# Fitting a minibinder to a DUF370 domain-containing protein

A phenylalanine stands out on a strand of our target, a DUF370 domain-containing protein. Two isoleucines share that strand, and nearby helices add aromatic and charged side chains to the site. We compare variants of a 94-residue minibinder against this surface.

Target sequence: MYIHLGRDYVLNDRDIIGIFNLETTTISPRGREFLNYAQKNGAVVSLSEELPQCYVLADAPVDTVYLSELSSAAMKRRAEQTIQ

Starting binder sequence: DEVLKEFTSPFEAAAFLRKVLGDNIVMLYPSSPGTRMRAVKEDGSQKIVITFKSRSLAELVADSLAAEGEEKLKEGKVVSIRVEPNRVVIEYRN

Here is the predicted structure of the unmutated complex.
């Protein structure tokens, strides 16, 4: 099954590690370090020009972070509808 | 030790995590390479065990689950969320 993330990005559900709330992730130093590391390595894809609210972590072919303007709840609902 | 459930569906895994940790829980896809989720009874305790391809992923997920499940931790319905080598272990009560 495939999940449309936005900006013509489509992921296979098998490549998705998780959908994460951006605000809660950036509360911890470890979450901030992870996102900074991903940014420095060119592994961040922005799906919108708007302020991101969630990200999708994928493992294909390398770990990639997709930043979305959707809330984590909205992205979760989209993924649940598409996987079915 | 007794395996209560092996999750092979993202719907089942997500539903179970929300039941235990609350509705704000991040969706996990146990079919992703190296990711596996089980509910077990271990040492007389009910636990969710999520295995990842690396310890750093386990640590990231544990932090996220602890933040999103804060209410259940404060209530004592979730006893602990721990990181072990390449896995997250969540101990909970019914």
């Amino acid at each position: 099954m495939y999940i449309h993330l936005g900006r013509d990005y489509v992921l296979n559900d098998r490549d998705i590690i998780g959908i994460f709330n951006l605000e809660t992730t950036t509360i911890s130093p470890r979450g901030r370090e992870f996102l900074n590391y991903a940014q420095k390595n060119g592994a961040v894809v922005s799906l919108s020009e708007e302020l991101p609210q969630c990200y999708v972590l994928a493992d294909a072919p390398v770990d990639t972070v997709y930043l979305s303007e959707l809330s984590s709840a909205a992205m979760k609902r989209r993924a649940e509808q598409t996987i079915q | 030790d007794e395996v209560l459930k092996e999750f092979t569906s993202p719907f089942e895994a997500a539903a179970f995590l929300r039941k235990v940790l609350g509705d704000n829980i991040v969706m996990l896809y146990p079919s992703s390479p190296g990711t596996r989720m089980r509910a077990v009874k271990e040492d007389g305790s009910q636990k969710i065990v999520i295995t990842f391809k690396s310890r750093s992923l386990a640590e990231l997920v544990a932090d996220s689950l602890a933040a999103e499940g804060e209410e259940k931790l404060k209530e004592g319905k979730v006893v602990s969320i721990r990181v072990e080598p390449n896995r997250v272990v969540i101990e909970y009560r019914n």

All structures and binding outcomes here are computational estimates, and none has been measured.

At the start, the binder's second strand lies against target I19 and that phenylalanine, F20. Its first helix meets target E80 and I83, and its second helix reaches target R30 and F34. Each step edits the parent, meaning the best design so far. Edits always refer to binder positions.

## Step 1: V26I+S32M+K53E+L60K

The V26I+S32M+K53E+L60K variant's predicted affinity sinks below the parent's. In the parent, binder V26 rests on target I19 and F20, binder L60 meets target F34, and binder K53 forms salt bridges with target D59 and D63. Binder S32 only grazes the site.

The variant cannot be placed reliably, so its contacts are unknown. Reversing a charge beside two aspartates and putting lysine against an aromatic ring are both plausible costs, but their effects cannot be separated.

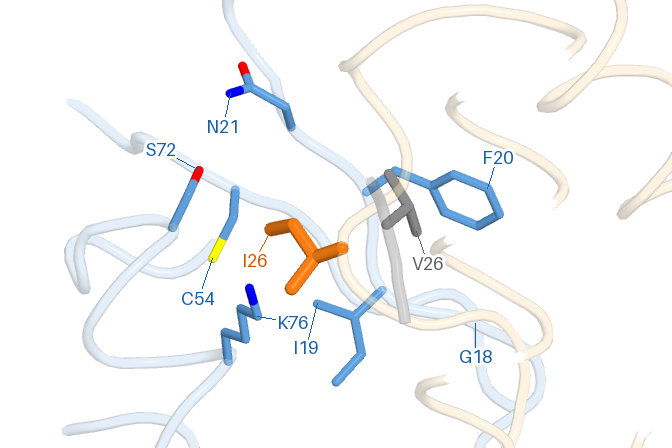
V26I, with the old side chain in gray, the new one in orange, and target residues including I19, F20 and K76 in blue. Each close-up shows one of several predicted models, with close polar atoms joined by dashes; the description keeps to bonds found in a majority of the models.

## Step 2: F11H+M27D+Y29N+K53N

For F11H+M27D+Y29N+K53N, computed affinity is lower than the parent's. Three edits put more polar groups at packing positions: binder F11 lies against target E80 and I83, binder M27 against target I19 and K76, and binder Y29 against target I16. The fourth removes the charge of binder K53. No dependable bound arrangement emerges, and the loss of nonpolar surface may be part of the reason.

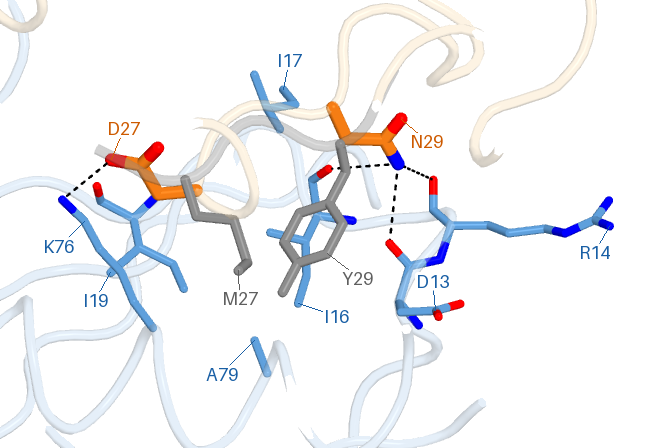
Y29N and M27D, with target residues including I16, I17, I19 and K76.

## Step 3: D23P

D23P is expected to leave the binder about as potent as the parent. Binder D23, in a loop, has a backbone hydrogen bond to target K76. Proline makes no lasting contact, but binder I25 takes up a backbone bond to the same lysine, which may compensate. The parent stays.

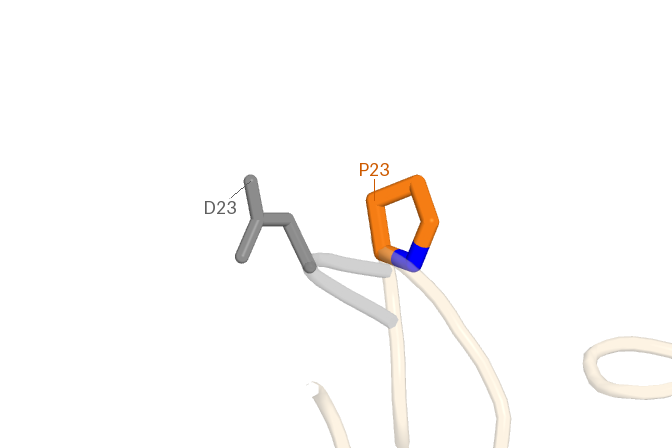
D23P, with no target residue near enough to be drawn.

## Step 4: V26Q

V26Q weakens predicted binding. Valine suits a strand, and here it offers a compact nonpolar surface to target I19 and F20. With glutamine, the model finds no reliable placement for the binder. A longer, polar side chain is probably a poor match for these two hydrophobic neighbors.

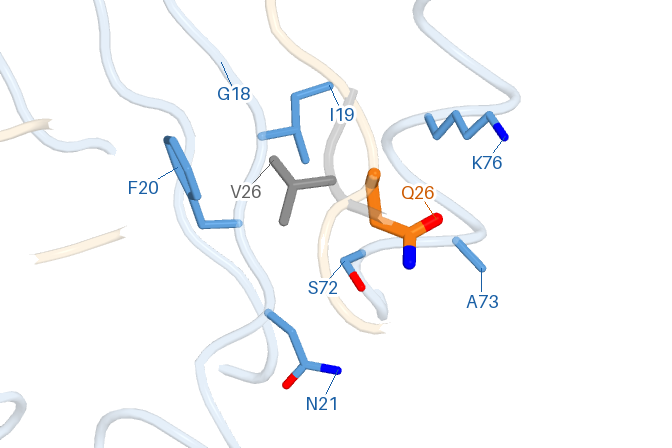
V26Q, with target residues including I19, F20, S72 and K76.

## Step 5: D63Y

The D63Y variant's predicted affinity rises above the parent's. Binder D63, on the second helix, lies against target R30 and forms a salt bridge with it. Tyrosine gives up the charge pair but keeps the packing, perhaps because its ring offers arginine a broad face.

Elsewhere, binder L57 gains contact with target D63 and binder E68 with target N21, while binder E59 stops packing against target R30. The benefit may therefore involve the seating of the whole helix. D63Y is carried forward.

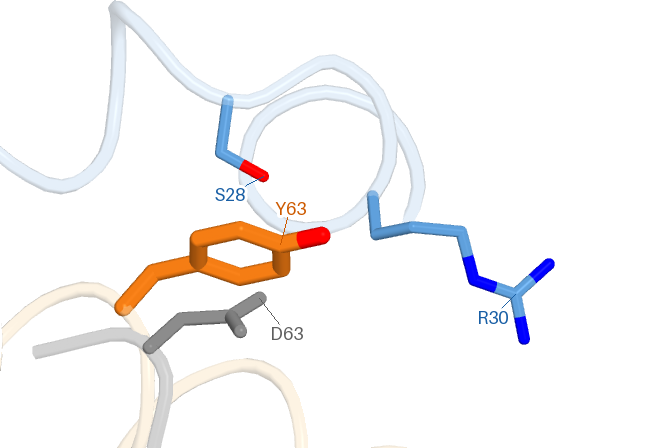
D63Y, with target S28 and R30.

## Step 6: F52L

For F52L, computed affinity is similar to the parent's. Binder F52 reaches from a loop to target I17, which the smaller leucine only brushes. Full contact from this position appears dispensable, but the edit brings no clear gain and is not kept.

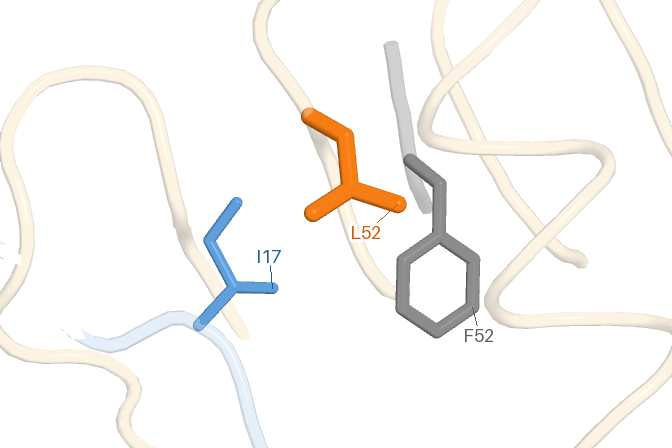
F52L, with target I17.

## Step 7: N24E

N24E is expected to render the binder less potent than the parent. Binder N24, in the loop before the second strand, scarcely reaches target N21, whereas glutamate forms a hydrogen bond with it. Binder M27 gains packing against target K76, and binder Y29 loses it against target D13. These exchanges do not clearly explain the decline: an added hydrogen bond is no guarantee of a better design.

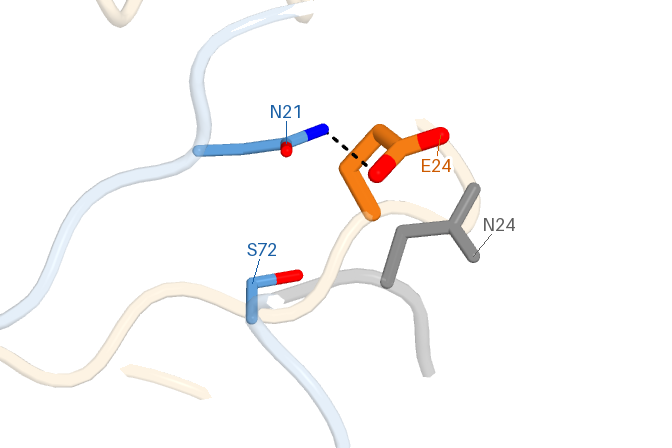
N24E, with target N21 and S72.

## Step 8: M27G+L28F+Y29W+S32T

M27G+L28F+Y29W+S32T improves predicted binding. On the second strand, binder Y29 contacts target D13, I16, I17 and I19. Tryptophan gives up the aspartate and adds target G18, A79 and I83, while keeping a backbone hydrogen bond to target I17. Binder F28 settles against that same isoleucine, which leucine only skims.

In the following loop, binder T32 meets target D15 and hydrogen-bonds to the backbone of target I16. Binder G27 loses packing against target I19 but retains the backbone bond. Broader nonpolar coverage plausibly explains the gain, though no single edit can take the credit. All four are carried forward.

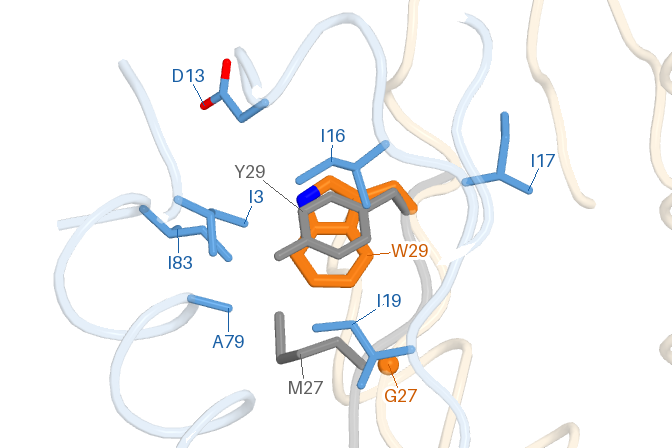
Y29W and M27G, with target residues including I16, I17, I19, A79 and I83.

## Step 9: P33W

The P33W variant's predicted affinity falls far below the parent's. Binder P33 rests against target R14, while tryptophan finds no stable partner. Neighboring binder T32 loses both its contacts, and binder V26 loses target F20. Proline restricts the backbone, so it may hold this loop in a shape that fits the site.

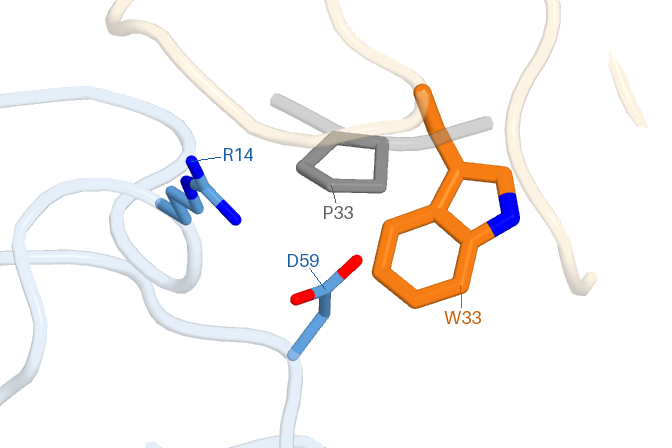
P33W, with target R14 and D59.

## Step 10: E70Y

For E70Y, computed affinity is much lower than the parent's. Binder E70, on the second helix, hydrogen-bonds to target S28 and lies along target R30. Tyrosine maintains neither interaction. A flexible acidic side chain seems better suited than a bulky ring to this pairing of a hydroxyl and a positive charge.

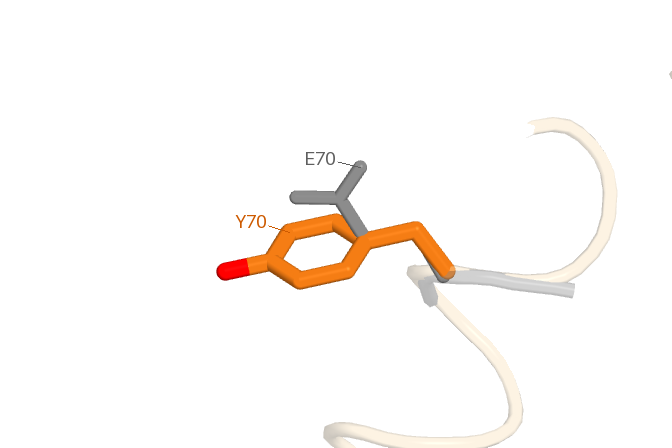
E70Y, with the old binder overlaid on the new pose and no target residue near enough to be drawn.

## Step 11: E68W

E68W is expected to make the binder less potent than the parent. Binder E68, also on the second helix, touches target F20 and hydrogen-bonds to target Y55. Tryptophan does both and adds packing against target L22 and Y55. However, binder E70 loses its bond to target S28, suggesting that the larger side chain fits at a neighbor's expense.

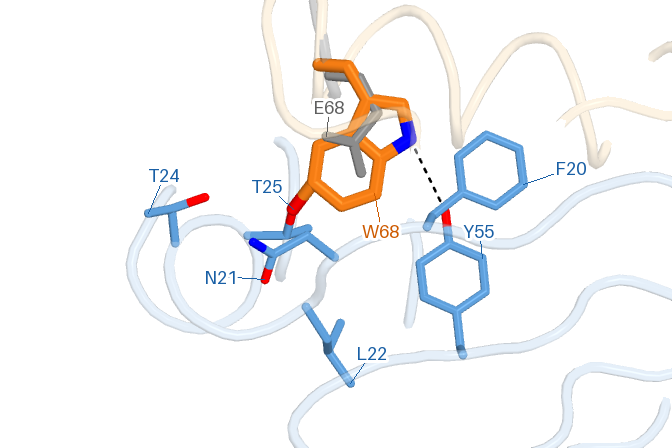
E68W, with target residues including F20, L22 and Y55.

## Step 12: W29V

W29V greatly weakens predicted binding. Binder W29 spans target I16 through I19 and reaches A79 and I83 on a target helix. Valine keeps only a glancing contact with target I17, and the backbone hydrogen bond disappears. Since valine is both hydrophobic and comfortable in strands, the missing property is probably the reach of a large ring.

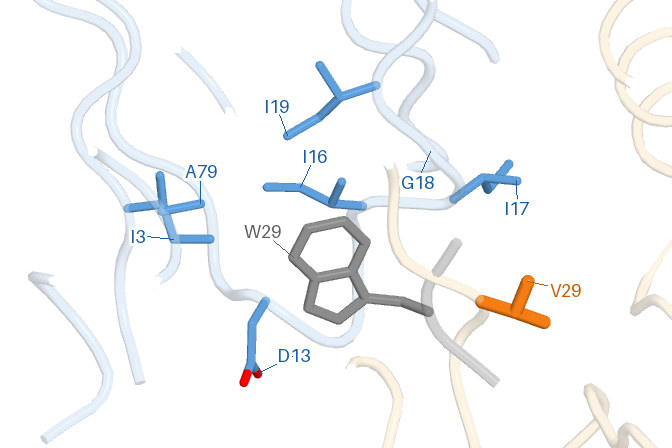
W29V, with target residues including I16, I17, I19 and A79.

## Step 13: W29R+S56D+L60K+A66F

The W29R+S56D+L60K+A66F variant's predicted affinity drops far below the parent's. Charges replace binder W29, in its nonpolar patch, and binder L60, which now contacts target F34, Y37, A38 and D63. Binder S56 hydrogen-bonds to target D63, so an aspartate there could be repelled. Binder A66 hardly reaches target R30. The variant yields no trustworthy complex, and the blame cannot be divided among the edits.

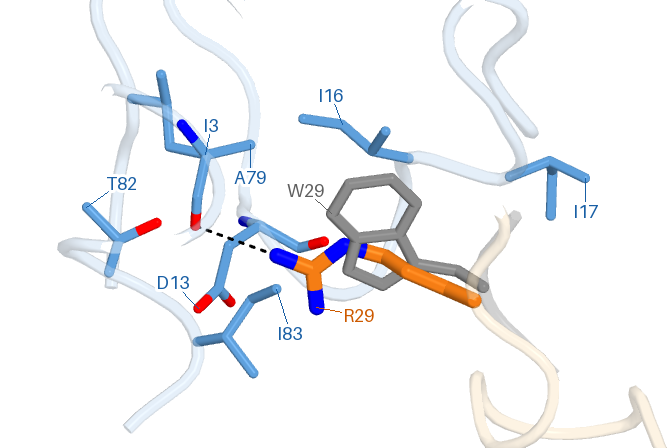
W29R, with target residues including I3, I16, A79 and I83.

## Step 14: L60V

For L60V, computed affinity is far lower than the parent's. Valine keeps target F34 and picks up target L57, but loses target Y37, A38 and D63. Along the same helix, binder E59 loses target Y37 and binder Y63 loses target E33. New loop contacts do not make up the difference. Valine is shorter than leucine and less favorable in helices, and either property could loosen this region.

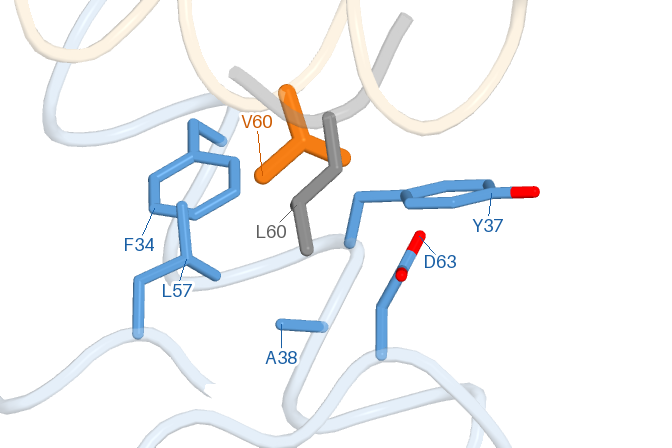
L60V, with target F34, Y37, A38, L57 and D63.

## Step 15: Y63Q

Y63Q is expected to leave the binder less potent than the parent. In the current parent, binder Y63 lies across E33, F34 and Y37 on a target helix. Glutamine still reaches the two aromatic residues but loses target E33. Together with step 5, this suggests that a broad ring serves here better than a smaller polar group.

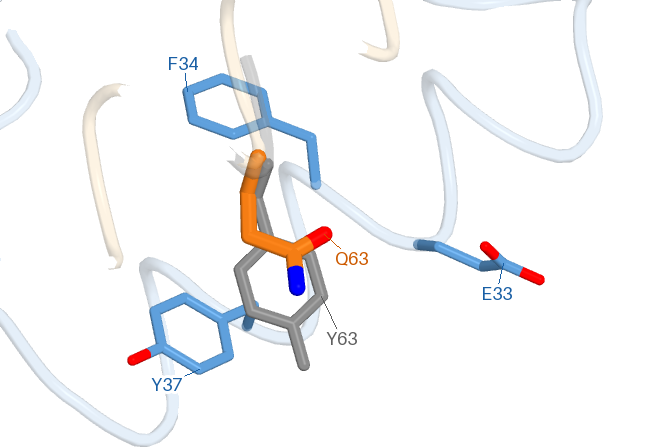
Y63Q, with target E33, F34 and Y37.

## Step 16: L60M+A66Q+A67Q+E70S

L60M+A66Q+A67Q+E70S sharply weakens predicted binding. Binder M60 retains all of leucine's partners and adds target L57, while binder position 66 remains marginal. Glutamine at 67 gives up alanine's packing against target R30, and serine at 70 holds neither target R30 nor S28. Some distant packing also goes, including binder W29 against target A79. Releasing the arginine is a plausible cause, although these edits are not tested separately.

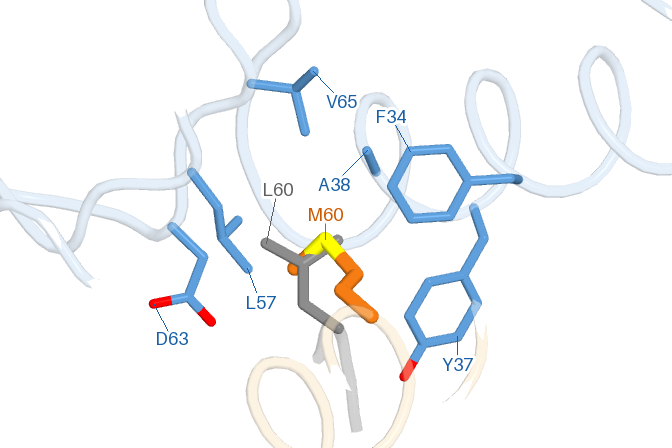
L60M, with target residues including F34, Y37, A38 and L57.

## Step 17: N24F+V26Q+Y63W+E70D

The N24F+V26Q+Y63W+E70D variant's predicted affinity sinks far below the parent's. Binder F24 keeps a backbone bond to target N21 and meets target F20, but lacks asparagine's additional hydrogen bonds to target N21 and T25. Binder Q26 trades target F20 and N21 for S72 and A73. Binder W63 keeps tyrosine's partners, and binder D70 gains a salt bridge to target R30 but loses target S28.

Binder E68 also loses target F20 and Y55, and binder W29 loses target I83. Step 4 makes V26Q a suspect, without establishing its share here.

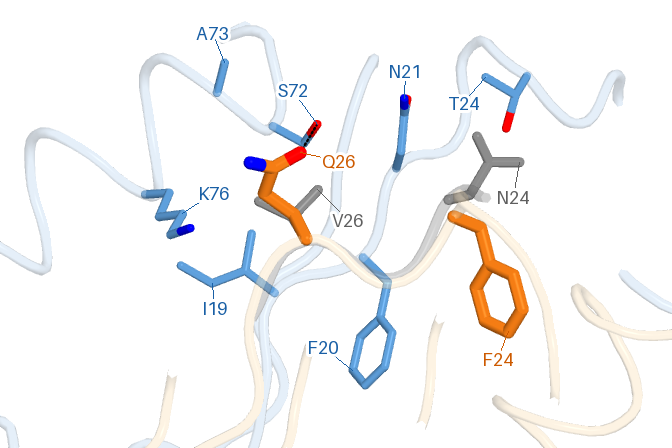
V26Q and N24F, with target residues including I19, F20, N21 and S72.

## Step 18: G27M

For G27M, computed affinity is higher than the parent's. Either residue forms the backbone hydrogen bond with target I19, but methionine restores side-chain packing there and may also steady the strand. Binder T32 gains packing against target I17, and binder E68 against target Y55. This reversal suggests that step 8 succeeds despite its glycine. G27M is carried forward.

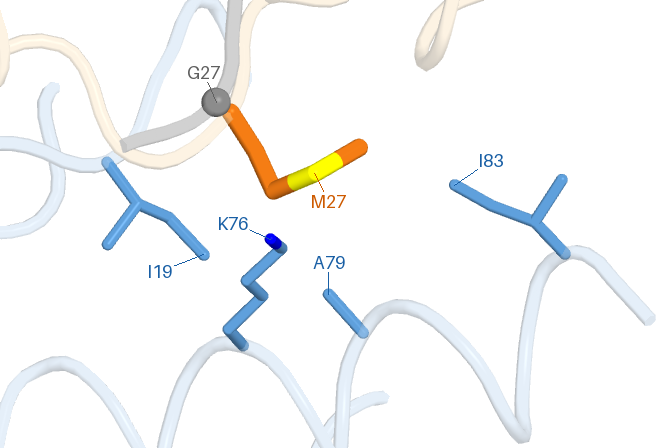
G27M, with target I19, K76, A79 and I83.

## Step 19: P10F

P10F is expected to render the binder far less potent than the parent. Binder P10, on the first helix, touches target I83. Phenylalanine does too, but neighboring binder F11 loses its hold on that isoleucine. The new ring may displace its neighbor, though the contacts do not fully account for so large a decline.

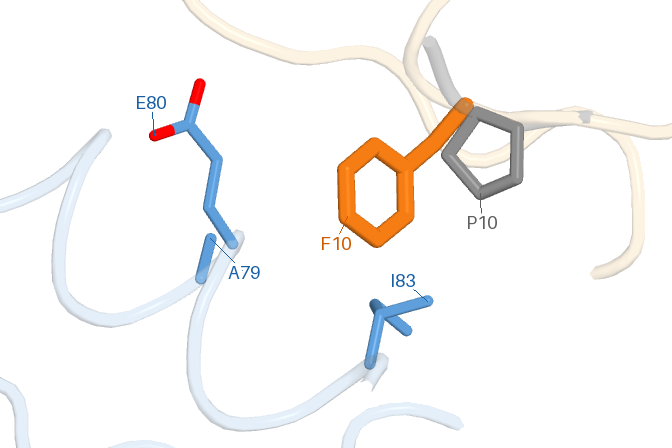
P10F, with target A79, E80 and I83.

## What this target wants from a binder

The best design comes from step 18 and is predicted to bind far better than the start. It carries L28F+Y29W+S32T+D63Y, with the original methionine back at position 27.

Final binder sequence: DEVLKEFTSPFEAAAFLRKVLGDNIVMFWPSTPGTRMRAVKEDGSQKIVITFKSRSLAELVAYSLAAEGEEKLKEGKVVSIRVEPNRVVIEYRN

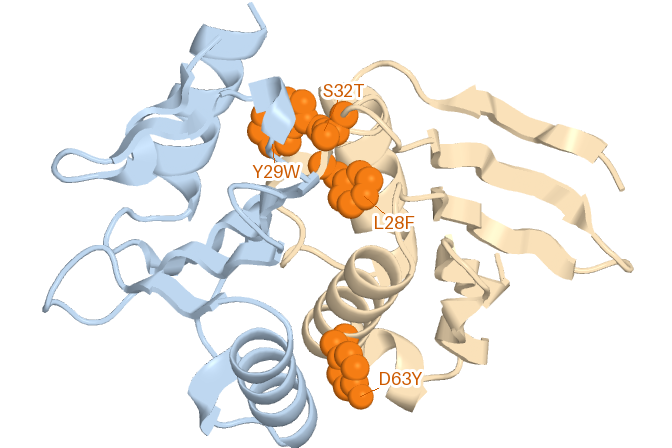
The whole final complex, with the target in pale blue, the binder in pale orange, and side chains that differ from the start as orange spheres.

The predictions favor a binder strand that pairs with the backbone of target I17 and I19 and covers the nonpolar surface around them. On the binder, that means a compact valine at 26, methionine rather than glycine at 27, and a large tryptophan at 29 reaching target A79 and I83. Binder F28 and T32 fit this arrangement, although their individual contributions are untested.

On the binder's second helix, the predictions favor leucine at 60 and tyrosine at 63 against target F34 and Y37, with glutamates at 68 and 70 hydrogen-bonding to target Y55 and S28, respectively. They also favor keeping binder N24 beside target N21, and the binder's prolines at 10 and 33.

The edits they disfavor put polar or charged groups into the hydrophobic contacts, shrink binder positions 29, 60 or 63, or place bulky rings at binder positions 10, 33, 68 or 70.